Scientist: The target is a bacterial response regulatory domain-containing protein: MLFEDVCPGCGTPLTGRRGEGKMEPPVRPTVLCIDDDPLVLHFYRAFLESRGYRVVTAAEGLFGLATATRDRPDVILLDVMLRGLSGFDICRKLRAEPTLQTTPIILLTVWDQPSLQNTGRAAGATVTLRKPADPDTILSAIEQVLRDRSDEPRE

The starting design is an 87-residue minibinder: MSMSEEELKKIGEKLYKSMKAYREDKYREDYKEYYPDASEEELEKVVEELMKENKDSIYDYVDEKLAVLLPDEEYKILMKEYKKQMQ

Modelled complex:
């Protein structure tokens, strides 16, 4: 048998010598980006992939909803200003899906209102960011919501 | 600045290539909508001409959006690389 430092099935590096038990290979988190601006989608893909994320994009809110239901991303980055239904409406629809009720949703909006976080939370968002949000702010929010999800008690 | 200059250059190159491919595909789709029987040779020629003709307007769109998306220092470095890729 050939000696390998990586998982034969997925090619993911193994950390040290482990038994054949229940250890699973590392999984890169998937971010779904929903925004109707093609530049924004291409920028987020380039940026987040450089930081180790798998990125899926949707240029339309209802297509984004279908994609989220199918792919079950680890976090959703959702613009409020969409053609057709607003990102608030899409956020409500996402939360109505049984498989997405706990999926972190980060809303991005240009709205400057004193109760922005409350408005986002009422639609089902995990956190709401005011645009322009620099790349470090977006990355920190993604890291935080993923960290909080993994730290939740299971029972 | 949260990204290094080297990271910004890599992102700028990747963004140029993906935006170029995106625009080419949109021109192809639009042209075929009006001329569904166009040959592949005709499509390639028309797309090449449209990309050349709209080069500056495509740049202006990218420039405007990145100025909003990025802090000023990162925007300048990324856009410098984007413009370099256009040449």
């Amino acid at each position: 048998m050939l000696f390998e430092d990586v998982c034969p099935g997925c090619g993911t590096p193994l950390t040290g010598r482990r038994g054949e038990g229940k250890m699973e290979p590392p999984v890169r988190p998937t971010v779904l980006c929903i925004d109707d601006d093609p530049l924004v989608l291409h920028f987020y893909r380039a940026f987040l992939e450089s930081r180790g994320y798998r990125v899926v994009t949707a240029a339309e809110g209802l297509f984004g909803l279908a994609t989220a239901t199918r792919d079950r991303p680890d976090v959703i980055l959702l613009d409020v200003m969409l053609r057709g239904l607003s990102g608030f409406d899409i956020c409500r629809k996402l939360r109505a899906e049984p498989t997405l009720q706990t999926t972190p949703i980060i809303l991005l909006t240009v709205w400057d209102q004193p109760s922005l976080q409350n408005t986002g939370r009422a639609a089902g968002a995990t956190v709401t960011l005011r645009k322009p949000a620099d790349p470090d702010t977006i990355l920190s929010a993604i890291e935080q919501v993923l960290r909080d999800r993994s730290d939740e008690p299971r029972e | 600045m949260s990204m290094s200059e080297e990271e910004l250059k890599k992102i700028g190159e990747k963004l140029y290539k993906s935006m170029k491919a995106y625009r080419e595909d949109k021109y192809r789709e639009d042209y075929k909508e009006y001329y569904p029987d166009a040959s592949e040779e005709e499509l390639e020629k028309v797309v090449e001409e449209l990309m050349k003709e709209n080069k500056d307007s495509i740049y202006d769109y990218v420039d405007e959006k990145l100025a909003v998306l990025l802090p000023d220092e990162e925007y300048k470095i990324l856009m410098k690389e984007y413009k370099k890729q256009m040449q």

How does it sit?

Colleague: The structures and binding effects here are computed, not measured, and could be mistaken. The binder's first helix lies along the target's Pro38, Leu39, His42, Phe43, Ala46 and Phe47, with a salt bridge to Arg51. Its second helix meets the target's Asp37, Leu39, Val40 and Phe43.

Scientist: The first trial puts serine in place of the binder's Met1, which has no steady contact, and aspartate in place of Tyr22, which rests on the target's Pro38. What happens to engagement?

Colleague: It is probably stronger, so this becomes the incumbent, the design to beat. Asp22 lies against the target's His42, though binder Ser18 loses its hydrogen bond there. Ser1 grazes the target's Asp136, to which binder Ser2 gains a backbone hydrogen bond. Either mutation could be responsible.

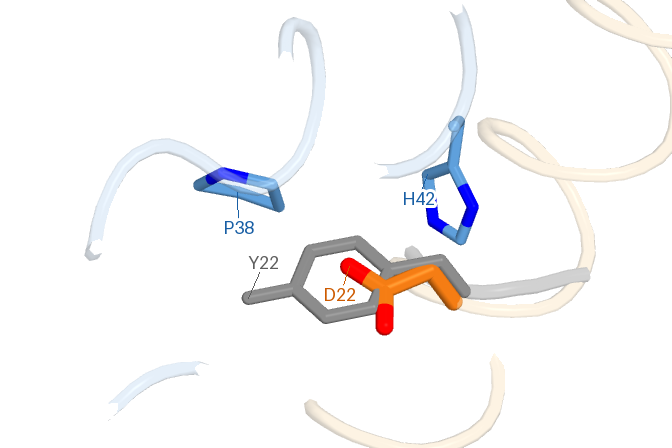
Aspartate in place of Tyr22 near the target's Pro38 and His42, with the old side chain gray, the new orange and the target blue. In every panel, a dashed line is a polar contact in that particular model; the text goes by what most predictions agree on, which may be fewer bonds.

Scientist: Is binding diminished with serine in place of that Asp22, which touches the target's His42?

Colleague: Yes, it is predicted to fall, so aspartate stays. Ser22 hydrogen-bonds to the histidine, but that seems insufficient. A carboxylate may be the better partner, especially if the ring carries some positive charge.

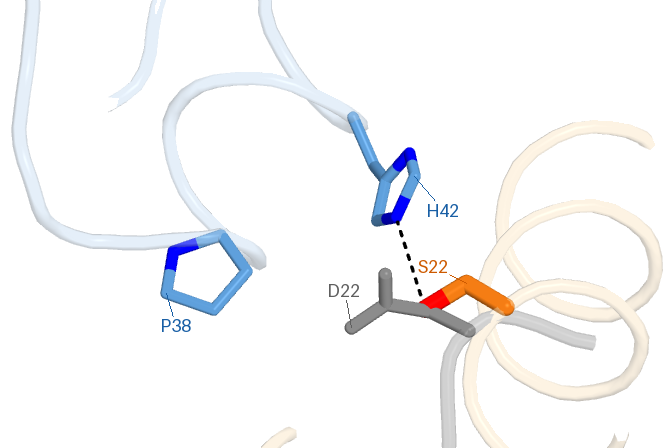
Serine in place of Asp22, with the target's Pro38 and His42.

Scientist: Ser18 touches the target's His42, and Met19 its Leu39 and His42. Do glycine in place of Ser18 and leucine in place of Met19 make a weaker binder?

Colleague: No, a stronger one in the prediction, and both carry forward. Gly18 hydrogen-bonds to His42 through its backbone, Leu19 adds the target's Pro38 to its contacts, and binder Asp22 gains a hydrogen bond to His42. Glycine may make room while leucine fills a greasy patch, but their effects can't be separated.

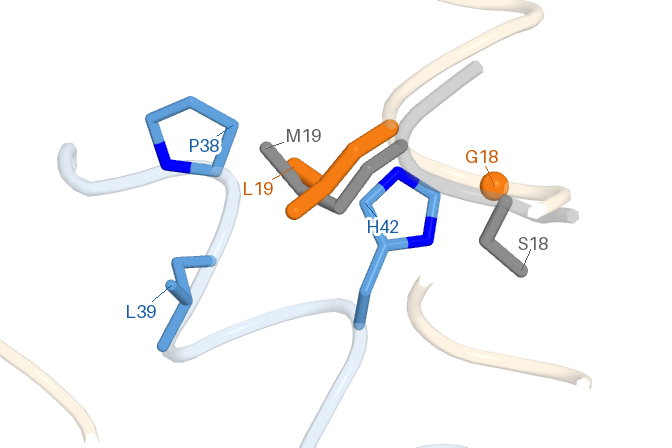
Glycine in place of Ser18 and leucine in place of Met19, with the target's Pro38, Leu39 and His42.

Scientist: Leu15 sits against the target's Leu39 and His42. Predict the consequence of methionine in its place.

Colleague: Probably little change, so leucine stays. Met15 also reaches the target's Phe43, and the second helix gains contacts, but binder Leu19 loses its own. The gains and losses may cancel.

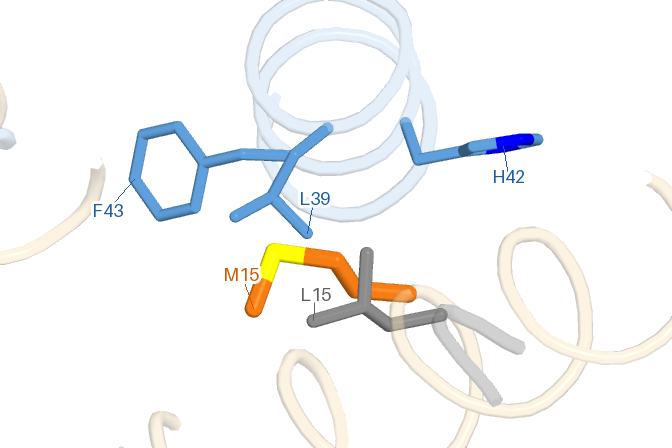
Methionine in place of Leu15, with the target's Leu39, His42 and Phe43.

Scientist: Leu19 covers the target's Pro38, Leu39 and His42. Is binding diminished with glutamate in its place?

Colleague: Yes, sharply, by prediction, and the incumbent stands. No reliable bound arrangement emerges. Burying a charge against proline and leucine probably costs too much, since it must shed water without adequate compensation.

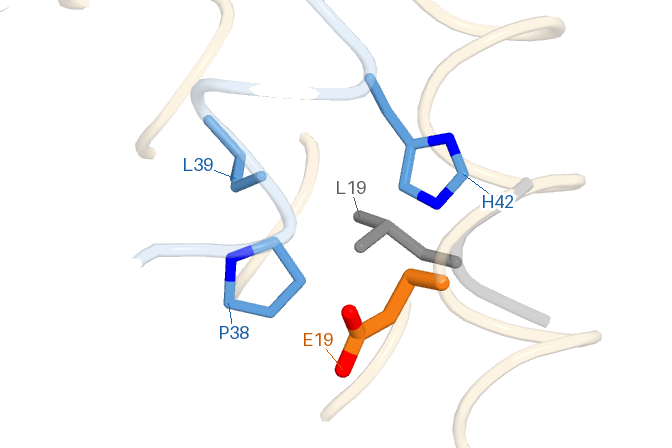
Glutamate in place of Leu19, overlaid on the earlier design's pose, with the target's Pro38, Leu39 and His42.

Scientist: The binder's Leu50, in the second helix, has no lasting target contact. Does asparagine in its place weaken binding?

Colleague: No, predicted binding strengthens, giving a new incumbent. Asn50 makes no steady contact either. Binder Glu74 is no longer close to the target's like-charged Asp136, which may help, but the contacts don't explain how the mutation brings that about.

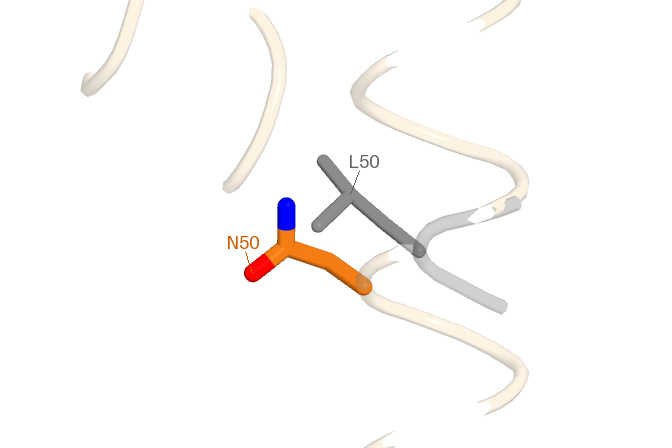
Asparagine in place of Leu50, with no target residue near enough to draw.

Scientist: Ile11 nestles against the target's Phe43, Ala46 and Phe47, while Leu66 just brushes its Leu39. What follows from leucine in place of Ile11 and alanine in place of Leu66?

Colleague: Probably much weaker engagement, so neither is kept. The binder finds no dependable placement. Isoleucine's shape may matter, or Leu66 may support the binder's fold; the pair leaves that open.

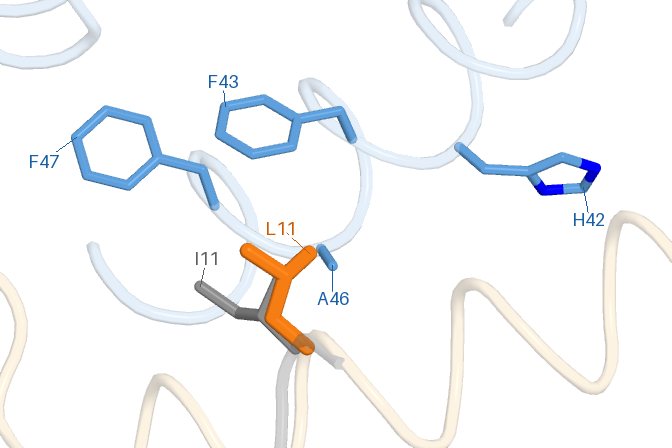
Leucine in place of Ile11, with the target's His42, Phe43, Ala46 and Phe47.

Scientist: Now valine in place of Leu19, on the target's Pro38, Leu39 and His42, and arginine in place of Tyr61, which hydrogen-bonds to its Asp37 and leans on Leu39. Is binding diminished?

Colleague: Yes, greatly, in the model, and both are dropped. Val19 misses Pro38, Arg61 only skims Leu39, and binder Asp22 loses its hydrogen bond. Arginine forms no salt bridge with Asp37, and lost packing at either position could contribute.

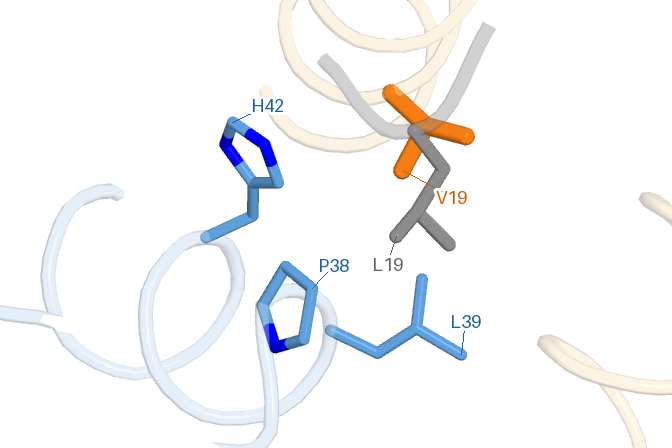
Valine in place of Leu19, with the target's Pro38, Leu39 and His42.

Scientist: Glu7 hydrogen-bonds to the target's Ser50 and pairs with its Arg51; Asp22 hydrogen-bonds to its His42. Do glycine in place of Glu7 and glutamate in place of Asp22 make a weaker binder?

Colleague: Yes, weaker as predicted here, so the incumbent holds. Glu22 keeps the histidine bond, whereas Gly7 loses its grip on the target, and binder Glu74 again nears the target's Asp136. The missing salt bridge is a plausible cause, though it isn't isolated.

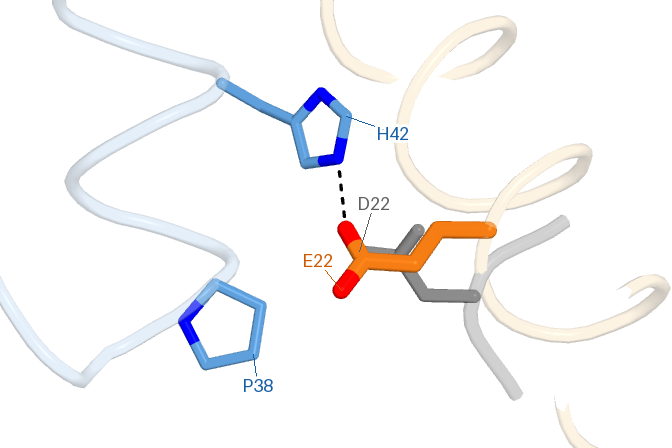
Glutamate in place of Asp22, with the target's Pro38 and His42.

Scientist: Take glutamate in place of Asp22, the partner of the target's His42, with tyrosine in place of Leu69, which touches its Phe43. What do you expect?

Colleague: Probably far weaker engagement; neither carries forward. Glu22 keeps its hydrogen bond and touches the target's Pro38, which binder Leu19 loses. Tyr69 reaches the target's Phe43 and Pro132. Its bulk may shift the binder, although glutamate could share the blame.

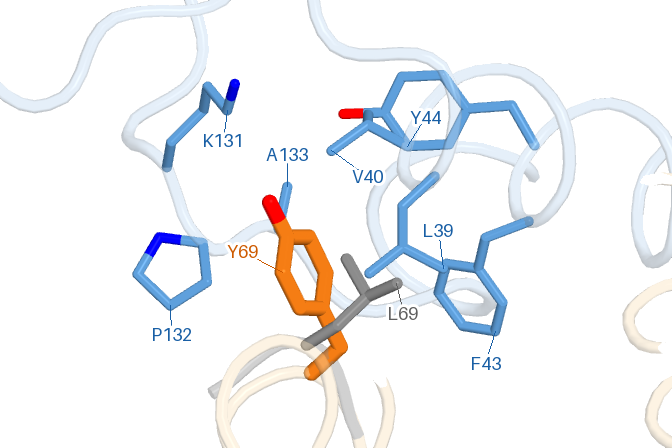
Tyrosine in place of Leu69, with target residues including Phe43 and Pro132.

Scientist: Is binding diminished with glutamate in place of Gly18, whose backbone bonds to the target's His42, and tyrosine in place of Leu69, beside its Phe43?

Colleague: Yes, the predicted loss is large, and the incumbent remains. Glu18 hydrogen-bonds to His42 but approaches the target's Glu49, another negative charge. Tyr69 again reaches Pro132, and binder Leu19 again leaves Pro38. That repetition casts suspicion on tyrosine, though it is never tried alone.

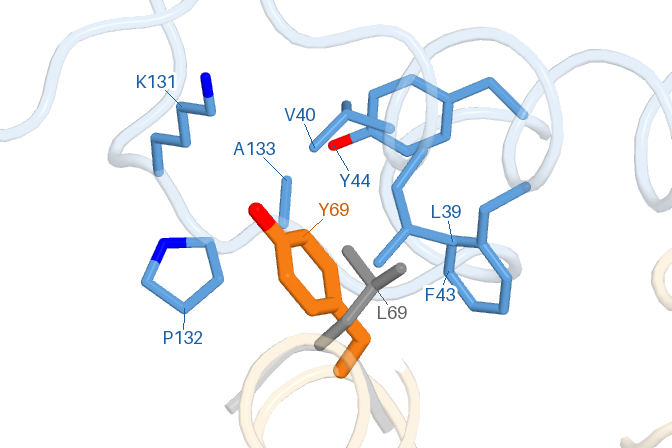
Tyrosine in place of Leu69, with target residues including Leu39, Phe43 and Pro132.

Scientist: Next come phenylalanine in place of Leu15, on the target's Leu39 and His42, and asparagine in place of Asp22, bonded to that histidine. Do they weaken binding?

Colleague: Yes, the modelled binding is far weaker, so both are discarded. Phe15 adds the target's Phe43, but Asn22 merely touches His42, and binder Gly18 and Leu19 lose their hold on it. The larger ring, the lost charge or both may disturb that cluster.

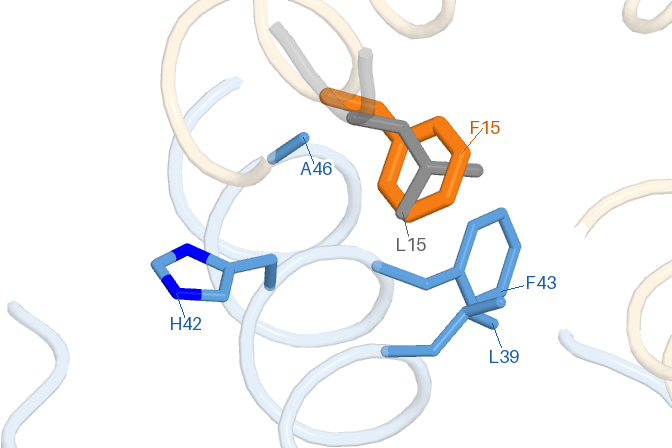
Phenylalanine in place of Leu15, with the target's Leu39, His42, Phe43 and Ala46.

Scientist: Tyr61 and Lys65 both touch the target's Leu39 and engage its Asp37, by hydrogen bond and salt bridge respectively. Predict the effect of histidine in place of Tyr61 and arginine in place of Lys65.

Colleague: Probably weaker engagement, leaving the incumbent unchanged. Arg65 preserves lysine's contacts, but His61 makes no steady ones, and binder Leu19 slips off Leu39. That suggests tyrosine's reach matters, without clearing arginine.

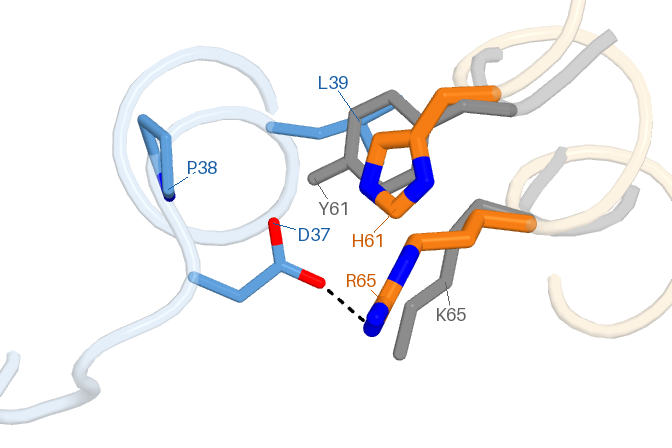
Histidine in place of Tyr61 and arginine in place of Lys65, with the target's Asp37, Pro38 and Leu39.

Scientist: Is binding diminished with lysine in place of Glu7, which engages the target's Ser50 and Arg51, and asparagine in place of Leu15, against its Leu39 and His42?

Colleague: Yes, it is expected to fall steeply, and neither is retained. Lys7 holds no contact, perhaps repelled by Arg51. Asn15 hydrogen-bonds to Leu39's backbone and touches the target's His42 and Phe43, but brings a polar group into largely hydrophobic surroundings. Either could hurt.

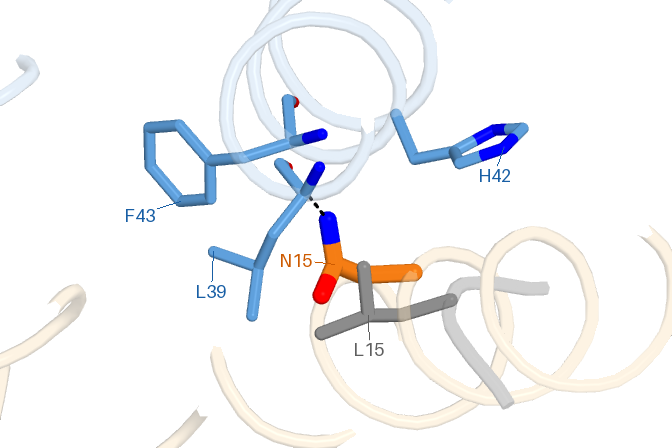
Asparagine in place of Leu15, with the target's Leu39, His42 and Phe43.

Scientist: Leu19 meets the target's Pro38, Leu39 and His42, and Leu69 its Phe43. Does methionine in place of each make a weaker binder?

Colleague: No, predicted binding is about the same, so the leucines stay. Met19 gives up His42, while Met69 adds the target's Val40. Flexible hydrophobic chains seem tolerable here, at least together.

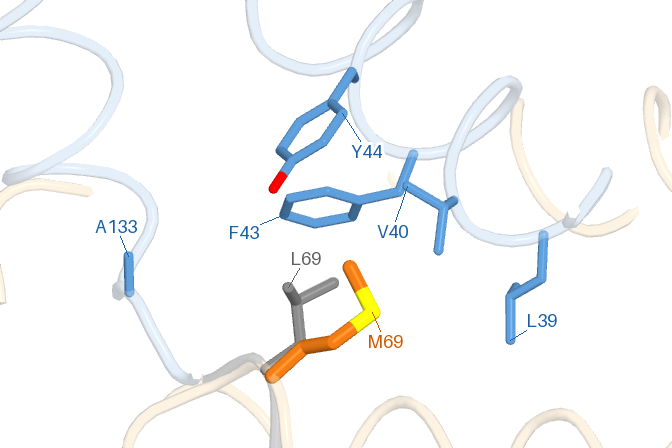
Methionine in place of Leu69, with target residues including Val40 and Phe43.

Scientist: Which design comes out best overall?

Colleague: The one carrying Ser1, Gly18, Leu19, Asp22 and Asn50. It has a confidently modelled interface and is predicted to bind far better than the start: SSMSEEELKKIGEKLYKGLKADREDKYREDYKEYYPDASEEELEKVVEENMKENKDSIYDYVDEKLAVLLPDEEYKILMKEYKKQMQ

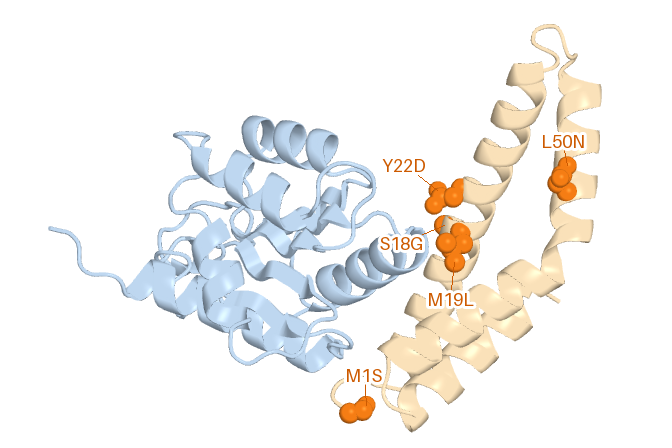
The final complex, with the target pale blue, the binder pale orange and side chains differing from the start as orange spheres.

Scientist: What does this target want from a binder?

Colleague: The predictions favor aliphatic side chains at binder positions 11, 15, 19 and 69, covering the target's hydrophobic stretch from Pro38 to Phe47. Around the target's His42, they favor Asp22 and, alongside Leu19, Gly18. At the edges, the favored design pairs binder Glu7 with the target's Arg51, and binder Tyr61 and Lys65 with its Asp37. Away from the interface, asparagine beats leucine at binder position 50.

They disfavor glutamate at binder position 19 and serine at 22. Less certainly, since these come in pairs of mutations, they argue against aromatic bulk at 15 or 69, a polar group at 15, acid at 18, and replacing Glu7 or Tyr61. Extra contacts seem to help little when they displace existing ones.